# Substitutions at the interface between a nanobody and HypC

HypC is a hydrogenase maturation factor from Pseudomonadota. The site addressed here by a nanobody (VHH) consists of β-strands and adjoining loops, with charged side chains lying among hydrophobic ones. All structures and binding effects described below are predicted by computation, and none was measured in a laboratory.

Target sequence: MCLAVPARVTDLLPDAMARVDVGGIGKTVSVALVEDLAVGDYVILHVGHALARLDPEEAEKTLALIQEMADLGAEEAAAGEPGAS

Starting nanobody: QVQLVESGGGLVQAGGSLRLSCAASGFTISTYNAAWYRQAPGKEREWVAAILVLGGETRYADSVKGRFTISRDNAKNTVYLQMNSLKPEDTAVYYCNVDEFTEDYLGPEYWGQGTQVTVSA

Predicted starting complex, target first:
């Protein structure tokens, strides 16, 4: 299984757009392909679009795993991000 | 140093036009989704427009469709918001927002500090 970072919808925007949170980072994406999204839903992103809603429990498990891997691989960088990344 | 700097704001009469610029330094804007937000006094910040990396697709809030145009000039490393037929309700501080498109979606996000637009009746 590819390790995909679940995106959490933080704002629904006009014109089938949304703001999502991916690993603590805000992203602007199209949600035109997914029906009935709500703030707090998790989605899979592909090529700048949300493709599908995720089960919240599975999304949270995936996020926890991804955070653990990121902590192991980027401890110094995660603790003191410079002005560019 | 990474910076986003908005400019081009000012005072304009209703019906007038302004072009906002969002100049990037320290990174290349061409791989970033870009958006404009605005915030009027006493109101929540409102999304206005976006231009996506893939396909150069543009999207707009209903209140600005047909009047505002977002664009990107990669040679100048700058995103623009052309605002025509301005109304007093467009009065706000306008903010530029960018997020890097990467396959893992973990590229950074940056915000500008804003530029004031005031539209007098």
């Amino acid at each position: 299984m590819c390790l995909a970072v679940p995106a959490r919808v933080t704002d629904l925007l006009p014109d089938a757009m949304a703001r999502v949170d991916v690993g603590g980072i805000g992203k602007t994406v199209s949600v035109a392909l997914v029906e009935d999204l709500a703030v707090g839903d998790y989605v899979i992103l592909h090529v700048g679009h949300a493709l599908a809603r995720l089960d919240p429990e599975e999304a949270e498990k995936t996020l926890a795993l991804i955070q653990e891997m990121a902590d192991l691989g980027a401890e110094e960088a995660a603790a003191g991000e410079p002005g560019a990344s | 140093q990474v910076q986003l700097v908005e400019s081009g704001g000012g005072l304009v009469q209703a019906g007038g036009s302004l072009r906002l610029s969002c100049a990037a330094s320290g990174f290349t804007i061409s791989t970033y989704n870009a958006a404009w937000y605005r915030q009027a006094p006493g109101k929540e910040r409102e999304w206005v427009a976006a231009i996506l990396v893939l396909g150069g697709e543009t999207r707009y809030a209903d209140s600005v469709k047909g009047r505002f145009t977002i664009s990107r000039d990669n040679a100048k490393n700058t995103v623009y918001l052309q605002m025509n037929s301005l109304k007093p309700e467009d009065t706000a501080v306008y903010y530029c927002n960018v997020d890097e498109f990467t396959e893992d979606y973990l590229g950074p996000e940056y915000w500008g500090q804003g530029t004031q637009v005031t539209v007098s009746a």

Residues are numbered sequentially along each chain, without an antibody numbering scheme. Each mutant is built from and compared with the template, meaning the best design up to that point.

## CDR3 and the target strand around Lys27

The first mutant combines p.Asp99Gln and p.Asp104His in CDR3, and its predicted affinity is far lower. In the template, binder Asp99 lies against target Lys27 and hydrogen-bonds to the backbone of target Thr28, while binder Asp104 only grazes target Val22. The mutant has no reliable modelled binding mode. Losing a negative charge beside the lysine is a plausible cause, but the two substitutions cannot be separated. Neither is kept.

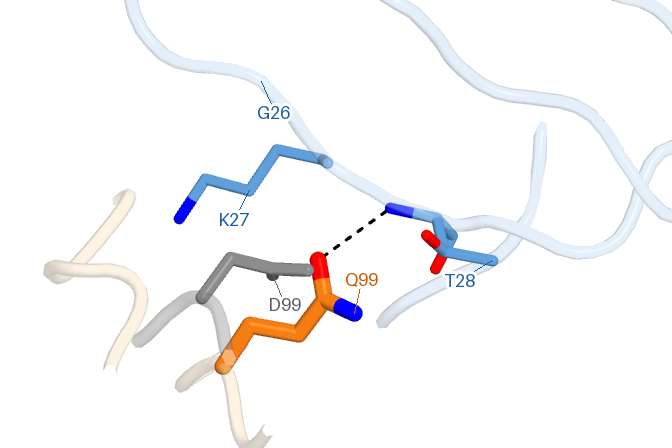
The p.Asp99Gln substitution, with the old side chain in gray, the new one in orange, and target Gly26, Lys27 and Thr28 in blue. The close-ups each come from a single predicted structure, whose polar contacts are dashed; only those that persist from model to model count as bonds in the text.

With p.Ala35Val in CDR1 and p.Asp99Gly and p.Tyr105Glu in CDR3, predicted affinity is again far lower, and the template stands. Binder Ala35 sits at the edge of target Thr28. Binder Tyr105 rests on target Val22, Leu45 and His46 and hydrogen-bonds to the backbone from His46 to Gly48. The mutant cannot be placed with confidence. It both removes the aspartate beside target Lys27 and brings a charge toward a largely hydrophobic patch, and either could be costly.

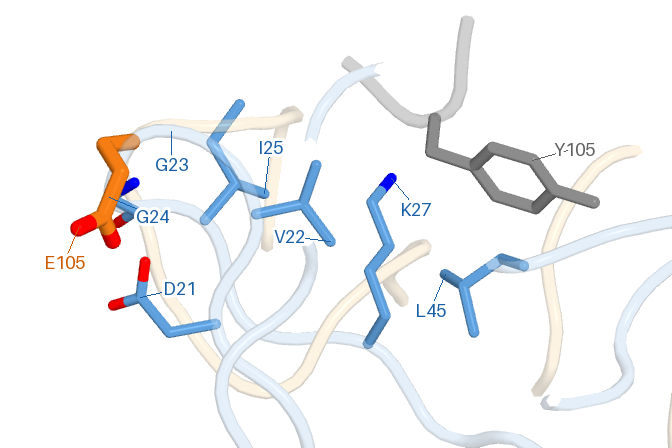
The p.Tyr105Glu substitution, laid onto the template's pose near target Val22, Ile25, Lys27 and Leu45.

## CDR2 beside target Asp15

The CDR2 pair p.Glu57Ser and p.Arg59Trp lowers predicted affinity and is discarded. In the template, binder Glu57 lightly touches target His49, and binder Arg59 lies across target Asp15 and Met17. A bulky indole may suit the neighbourhood of an aspartate poorly, although the mutant's position is too uncertain to show new contacts.

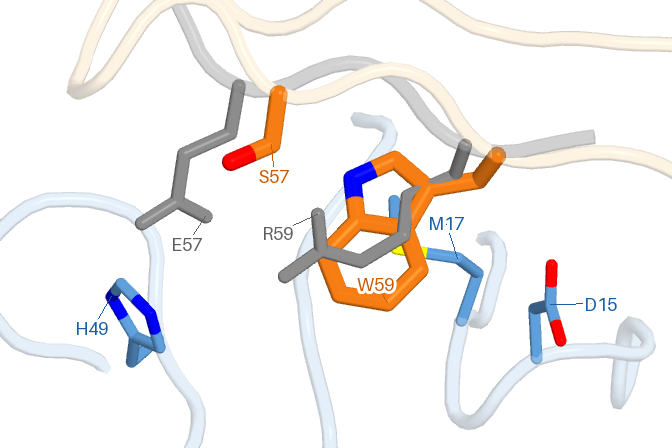
The p.Arg59Trp and p.Glu57Ser substitutions with target Asp15, Met17 and His49.

On its own, p.Arg59His leaves predicted affinity about the same. Binder His59 preserves the contacts with target Asp15 and Met17 and adds a hydrogen bond to Asp15. That bond may roughly offset the loss of arginine's positive charge near the carboxylate. The template is unchanged.

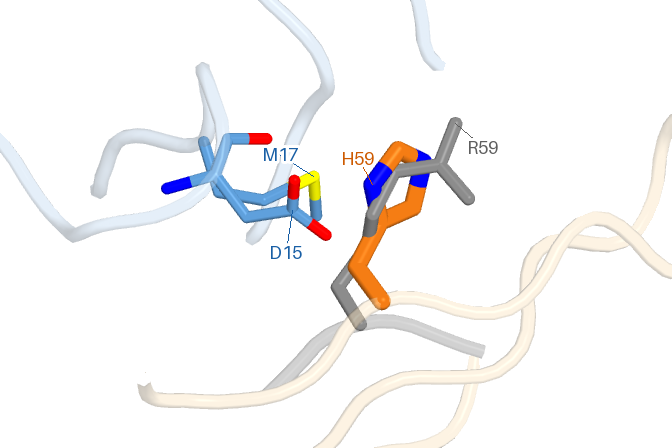
The p.Arg59His substitution beside target Asp15 and Met17.

For p.Thr58Phe with p.Arg59Thr, predicted affinity is lower. Binder Thr58 only skims target Asp15, and Phe58 makes similarly marginal contact with Asp15 and Met17. Binder Thr59 retains the arginine's contacts and hydrogen-bonds to target Asp15 and the Pro14 backbone, while binder Asn33 and Leu52 gain contacts with target Thr28. These additions do not explain the decline, and the pair is dropped.

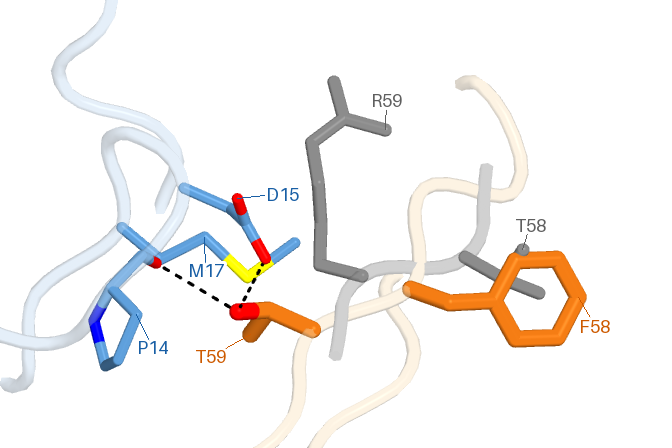
The p.Arg59Thr and p.Thr58Phe substitutions with target Pro14, Asp15 and Met17.

## The CDRs around target Thr28 and His49

A mutant carrying p.Asn33Asp, p.Arg59His and p.Tyr105Ser has higher predicted affinity and becomes the template. In CDR1, binder Asp33 stays at the margin of target Thr28, as the asparagine does, and also brushes Gly48. Binder His59 hydrogen-bonds to the side chain and backbone of target Asp15. Binder Ser105 still touches target Val22 but gives up the tyrosine's contacts from Leu45 to Gly48.

Elsewhere, binder Tyr37 gains a hydrogen bond to target Thr28, and target His49 gains packing from binder Leu54 and a hydrogen bond from binder Glu57. Binder Leu52 loosens against target Met17. A smaller residue at position 105 may let the nanobody settle differently, but no single substitution can be credited. The tyrosine's extensive contacts are evidently dispensable in this combination.

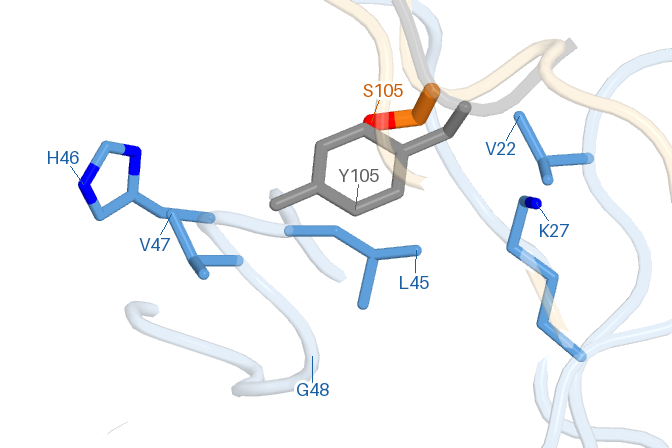
The p.Tyr105Ser substitution with target Val22, Lys27 and Leu45 through Gly48.

Introducing p.Leu52Gln and p.Glu57Tyr into CDR2 gives far lower predicted affinity, so neither is retained. Binder Leu52 sits loosely among target Met17, Ser30, Gly48 and His49, whereas Gln52 hydrogen-bonds to His49. Binder Tyr57 loses the glutamate's bond to that histidine and finds no stable partner, and binder Leu106 loses its packing against target Val22. The new hydrogen bond apparently fails to compensate for these losses.

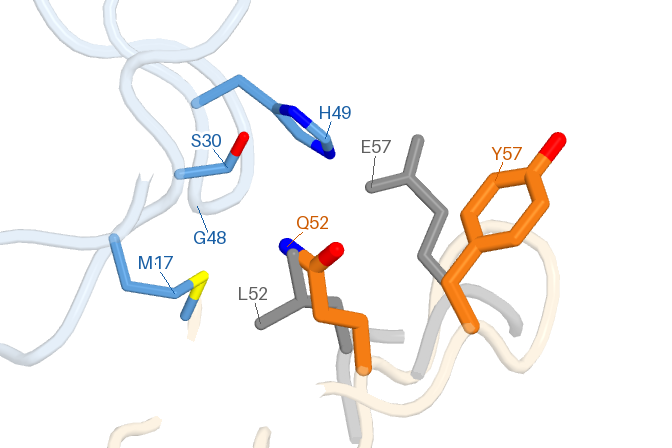
The p.Leu52Gln and p.Glu57Tyr substitutions with target Met17, Ser30, Gly48 and His49.

When p.Leu52Asp is paired with p.Asp99Gln, predicted affinity is far lower, and the template stays. No dependable complex emerges. The first substitution puts a charge near hydrophobic target Met17, and the second removes one beside target Lys27. Both mutants containing binder Gln99 fare badly, which casts suspicion on it without isolating it.

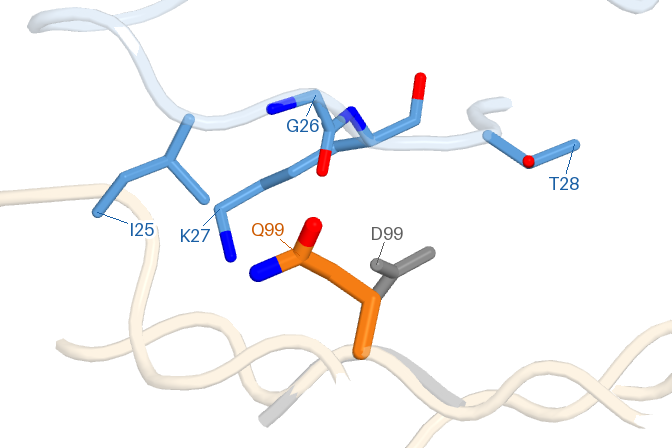
The p.Asp99Gln substitution, overlaid on the template's pose beside target Ile25 through Thr28.

Together, p.Ala50Ile and p.Leu54Tyr in CDR2 and p.Asp99Tyr in CDR3 lower predicted affinity sharply and are not kept. In the template, binder Ala50 just reaches target Met17, and binder Leu54 rests against target Val47 and His49. All three replacements are larger and may crowd the interface, and the aspartate facing target Lys27 is again missing. The mutant's binding mode is too uncertain to distinguish these explanations.

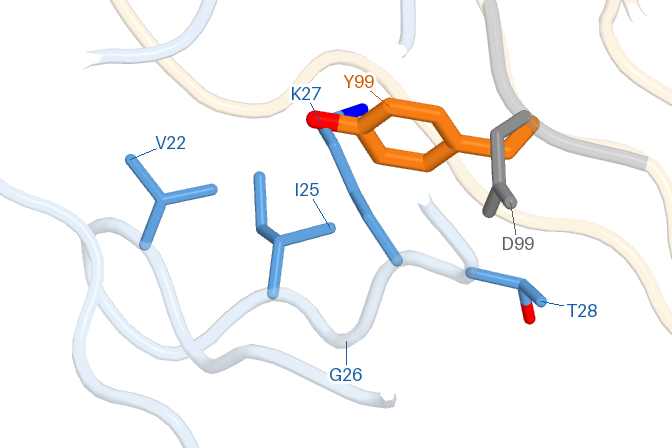
The p.Asp99Tyr substitution, laid onto the template's pose near target Val22, Lys27 and Thr28.

The single substitution p.Asn97Thr, at the base of CDR3, makes predicted affinity far lower. Binder Asn97 has only glancing contact with target Arg19 and Thr28, and the mutant cannot be positioned reliably, so contacts do not account for so large an effect. A β-branched threonine might disturb the loop's shape. Asn97 remains.

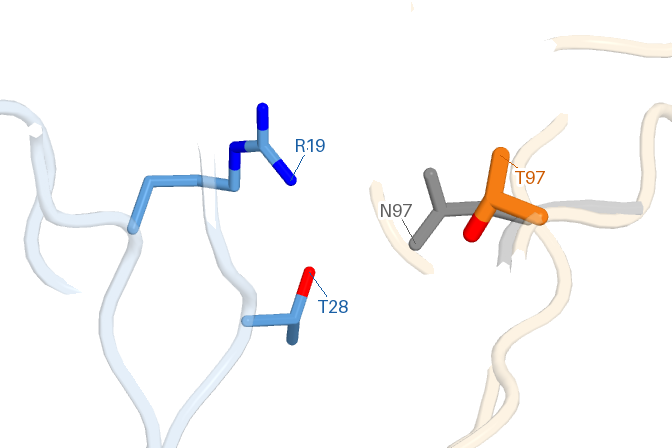
The p.Asn97Thr substitution, overlaid on the template's pose with target Arg19 and Thr28.

## CDR1 and CDR2, on and off the contact surface

With p.Ile29Leu in CDR1 and p.Val53Ile in CDR2, predicted affinity is higher, and both enter the template. Neither position contacts the target consistently, before or after. However, binder Asp99 now forms a salt bridge with target Lys27, and binder Asp104 meets target Cys2. The benefit is probably indirect, perhaps through altered packing within the binder's loops, and cannot be assigned to either substitution alone.

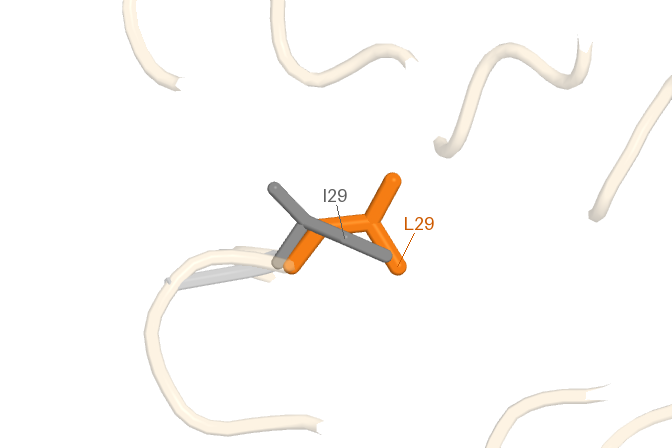
The p.Ile29Leu substitution, with no target residue near enough to be drawn.

The reversion p.His59Arg lowers predicted affinity, so histidine stays. Binder Arg59 still lies on target Asp15 and Met17, but hydrogen-bonds to the Asp15 backbone and Ser30 instead of the Asp15 side chain. Binder Phe101 gains contacts with target Lys27, Val29 and Gly48. Meanwhile, binder Tyr37 loses its packing against target Arg19, binder Glu57 its hydrogen bond to target His49, and binder Asp99 its salt bridge. Since histidine and arginine perform alike in the starting design, histidine's advantage seems to depend on the substitutions adopted since.

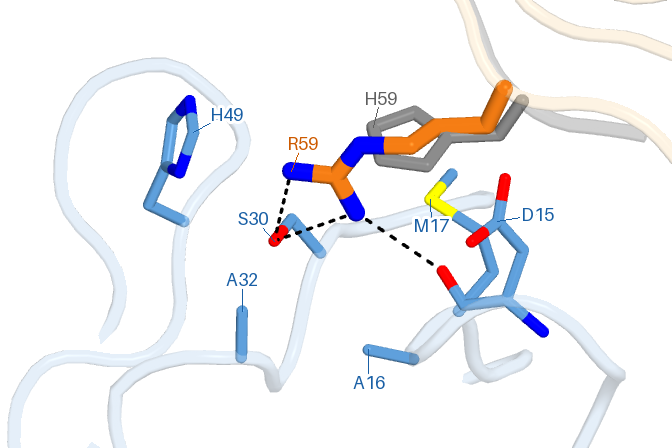
The p.His59Arg substitution with target Asp15, Met17, Ser30 and His49.

## CDR3 and its neighbours, facing target Val47, Val22 and Arg19

In CDR3, p.Phe101Pro yields higher predicted affinity and is carried forward. Binder Pro101 rests on target Val47 just as the phenylalanine does, while the contact between binder Asp104 and target Cys2 disappears. The contacts offer no clear reason for the gain. Proline may restrain the loop in a suitable conformation while still presenting a nonpolar surface to the valine.

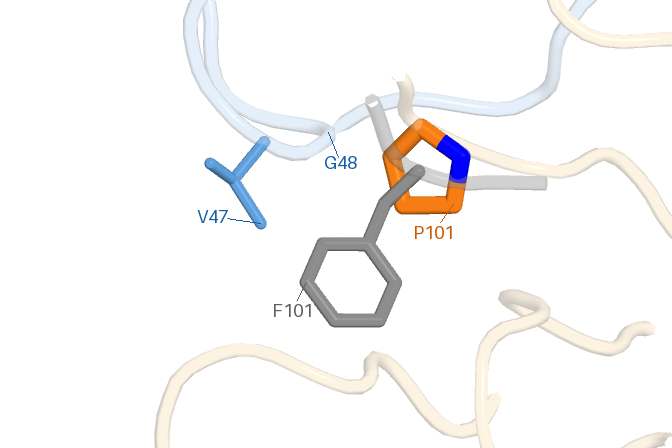
The p.Phe101Pro substitution beside target Val47 and Gly48.

The p.Glu109Gly mutant has far lower predicted affinity and is set aside. Binder Glu109, in CDR3, forms a salt bridge with target Arg19, lies against target Gly26 and hydrogen-bonds to its backbone. Glycine has no side chain to make these interactions and may also loosen the loop, which probably explains why no well-defined complex is obtained.

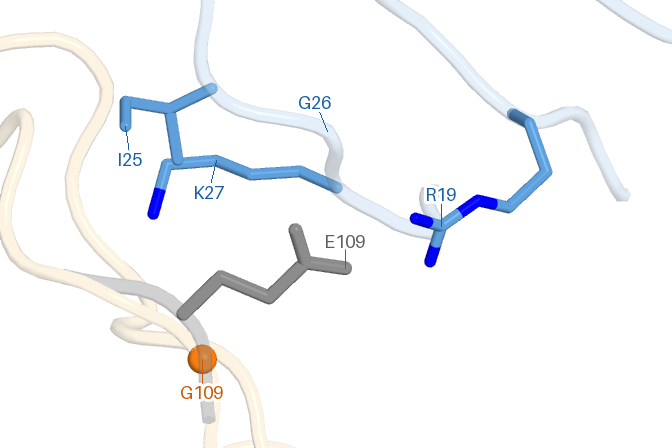
The p.Glu109Gly substitution with target Arg19, Ile25, Gly26 and Lys27.

After p.Leu106Met, predicted affinity is essentially unchanged. Binder Leu106 sits on a hydrophobic patch formed by target Val5, Val22 and Ile25. Methionine covers the same patch and also reaches target Gly23, suggesting that either nonpolar side chain serves. The template keeps leucine.

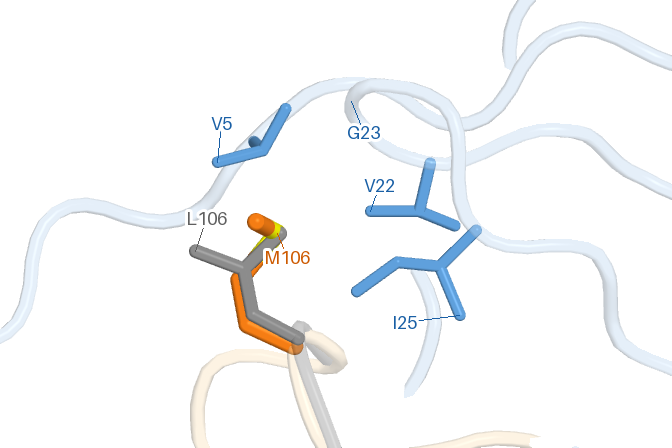
The p.Leu106Met substitution among target Val5, Val22, Gly23 and Ile25.

The CDR1 substitution p.Ala35Ser makes little difference to predicted affinity and is not adopted. Both alanine and serine make only faint contact with target Thr28, and the added hydroxyl gains no hydrogen bond to the target.

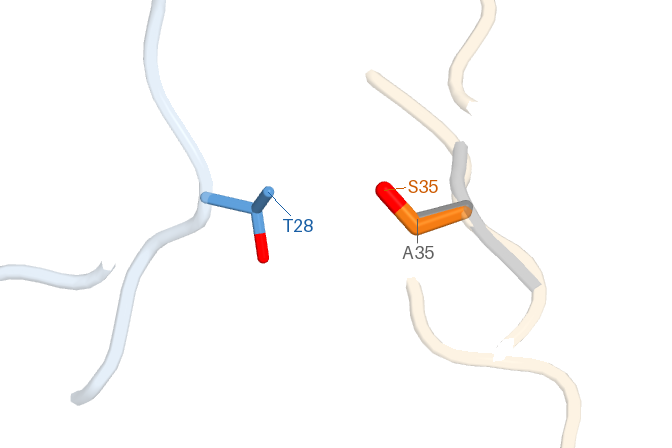
The p.Ala35Ser substitution next to target Thr28.

With p.Glu109Asp, predicted affinity is lower, and glutamate is retained. Binder Asp109 preserves the salt bridge to target Arg19 and the contacts with Gly26, and binder Asn97 gains a hydrogen bond to Arg19. However, binder Leu106 loses contact with target Ile25, and binder Gly107 loses its backbone hydrogen bond to target Lys27. The shorter side chain may reach its partners only by displacing the adjacent loop. The decline is milder than with glycine, which suggests that both charge and length matter.

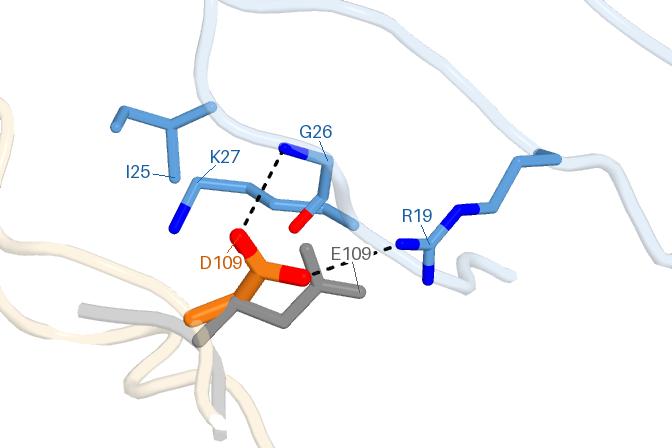
The p.Glu109Asp substitution with target Arg19, Ile25, Gly26 and Lys27.

## The whole interface

The best design carries p.Ile29Leu, p.Asn33Asp, p.Val53Ile, p.Arg59His, p.Phe101Pro and p.Tyr105Ser. Its predicted affinity is far higher than that of the starting nanobody, and its interface is modelled with confidence.

Final nanobody: QVQLVESGGGLVQAGGSLRLSCAASGFTLSTYDAAWYRQAPGKEREWVAAILILGGETHYADSVKGRFTISRDNAKNTVYLQMNSLKPEDTAVYYCNVDEPTEDSLGPEYWGQGTQVTVSA

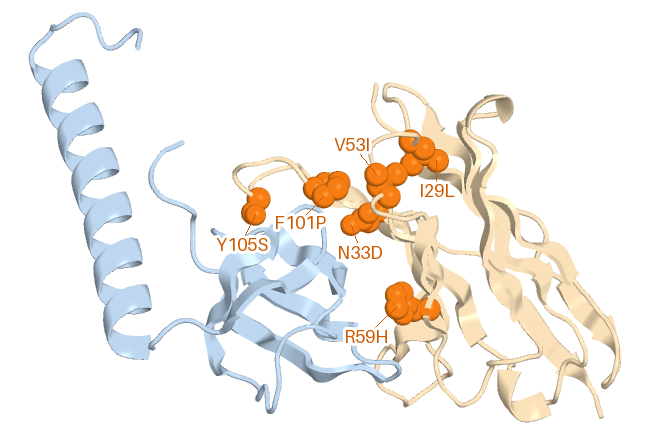
The final complex, with the target in pale blue, the binder in pale orange and side chains that differ from the start as orange spheres.

Against HypC, the predictions favor an acidic CDR3, with binder Glu109 reaching target Arg19 and Gly26, and binder Asp99 engaging target Lys27 and Thr28. The backbones of binder Glu100 and Gly107 also hold Lys27. Nonpolar side chains flank these polar contacts: leucine or methionine at binder position 106 covers target Val5, Val22 and Ile25, while binder Pro101 and Leu54 meet target Val47. A small serine suffices at binder position 105 in this background.

Around CDR2, the favored arrangement has binder His59 bonding to target Asp15 and binder Glu57 to target His49. Framework residues, which no mutant tests, complete the surface: binder Trp47 covers target Leu13, Pro14 and Met17, binder Tyr60 and Lys65 engage target Asp15, and binder Tyr37 meets target Arg19 and Thr28.

The predictions disfavor shortening or removing the binder's Glu109 side chain, replacing Asn97 with threonine, and restoring Arg59 in the improved background. Every mutant that replaces binder Asp99, Leu52 or Glu57 also has lower predicted affinity, although each carries other substitutions too. Added contacts alone are a poor guide at this site, and positions with little or no target contact can matter, possibly by shaping the loops.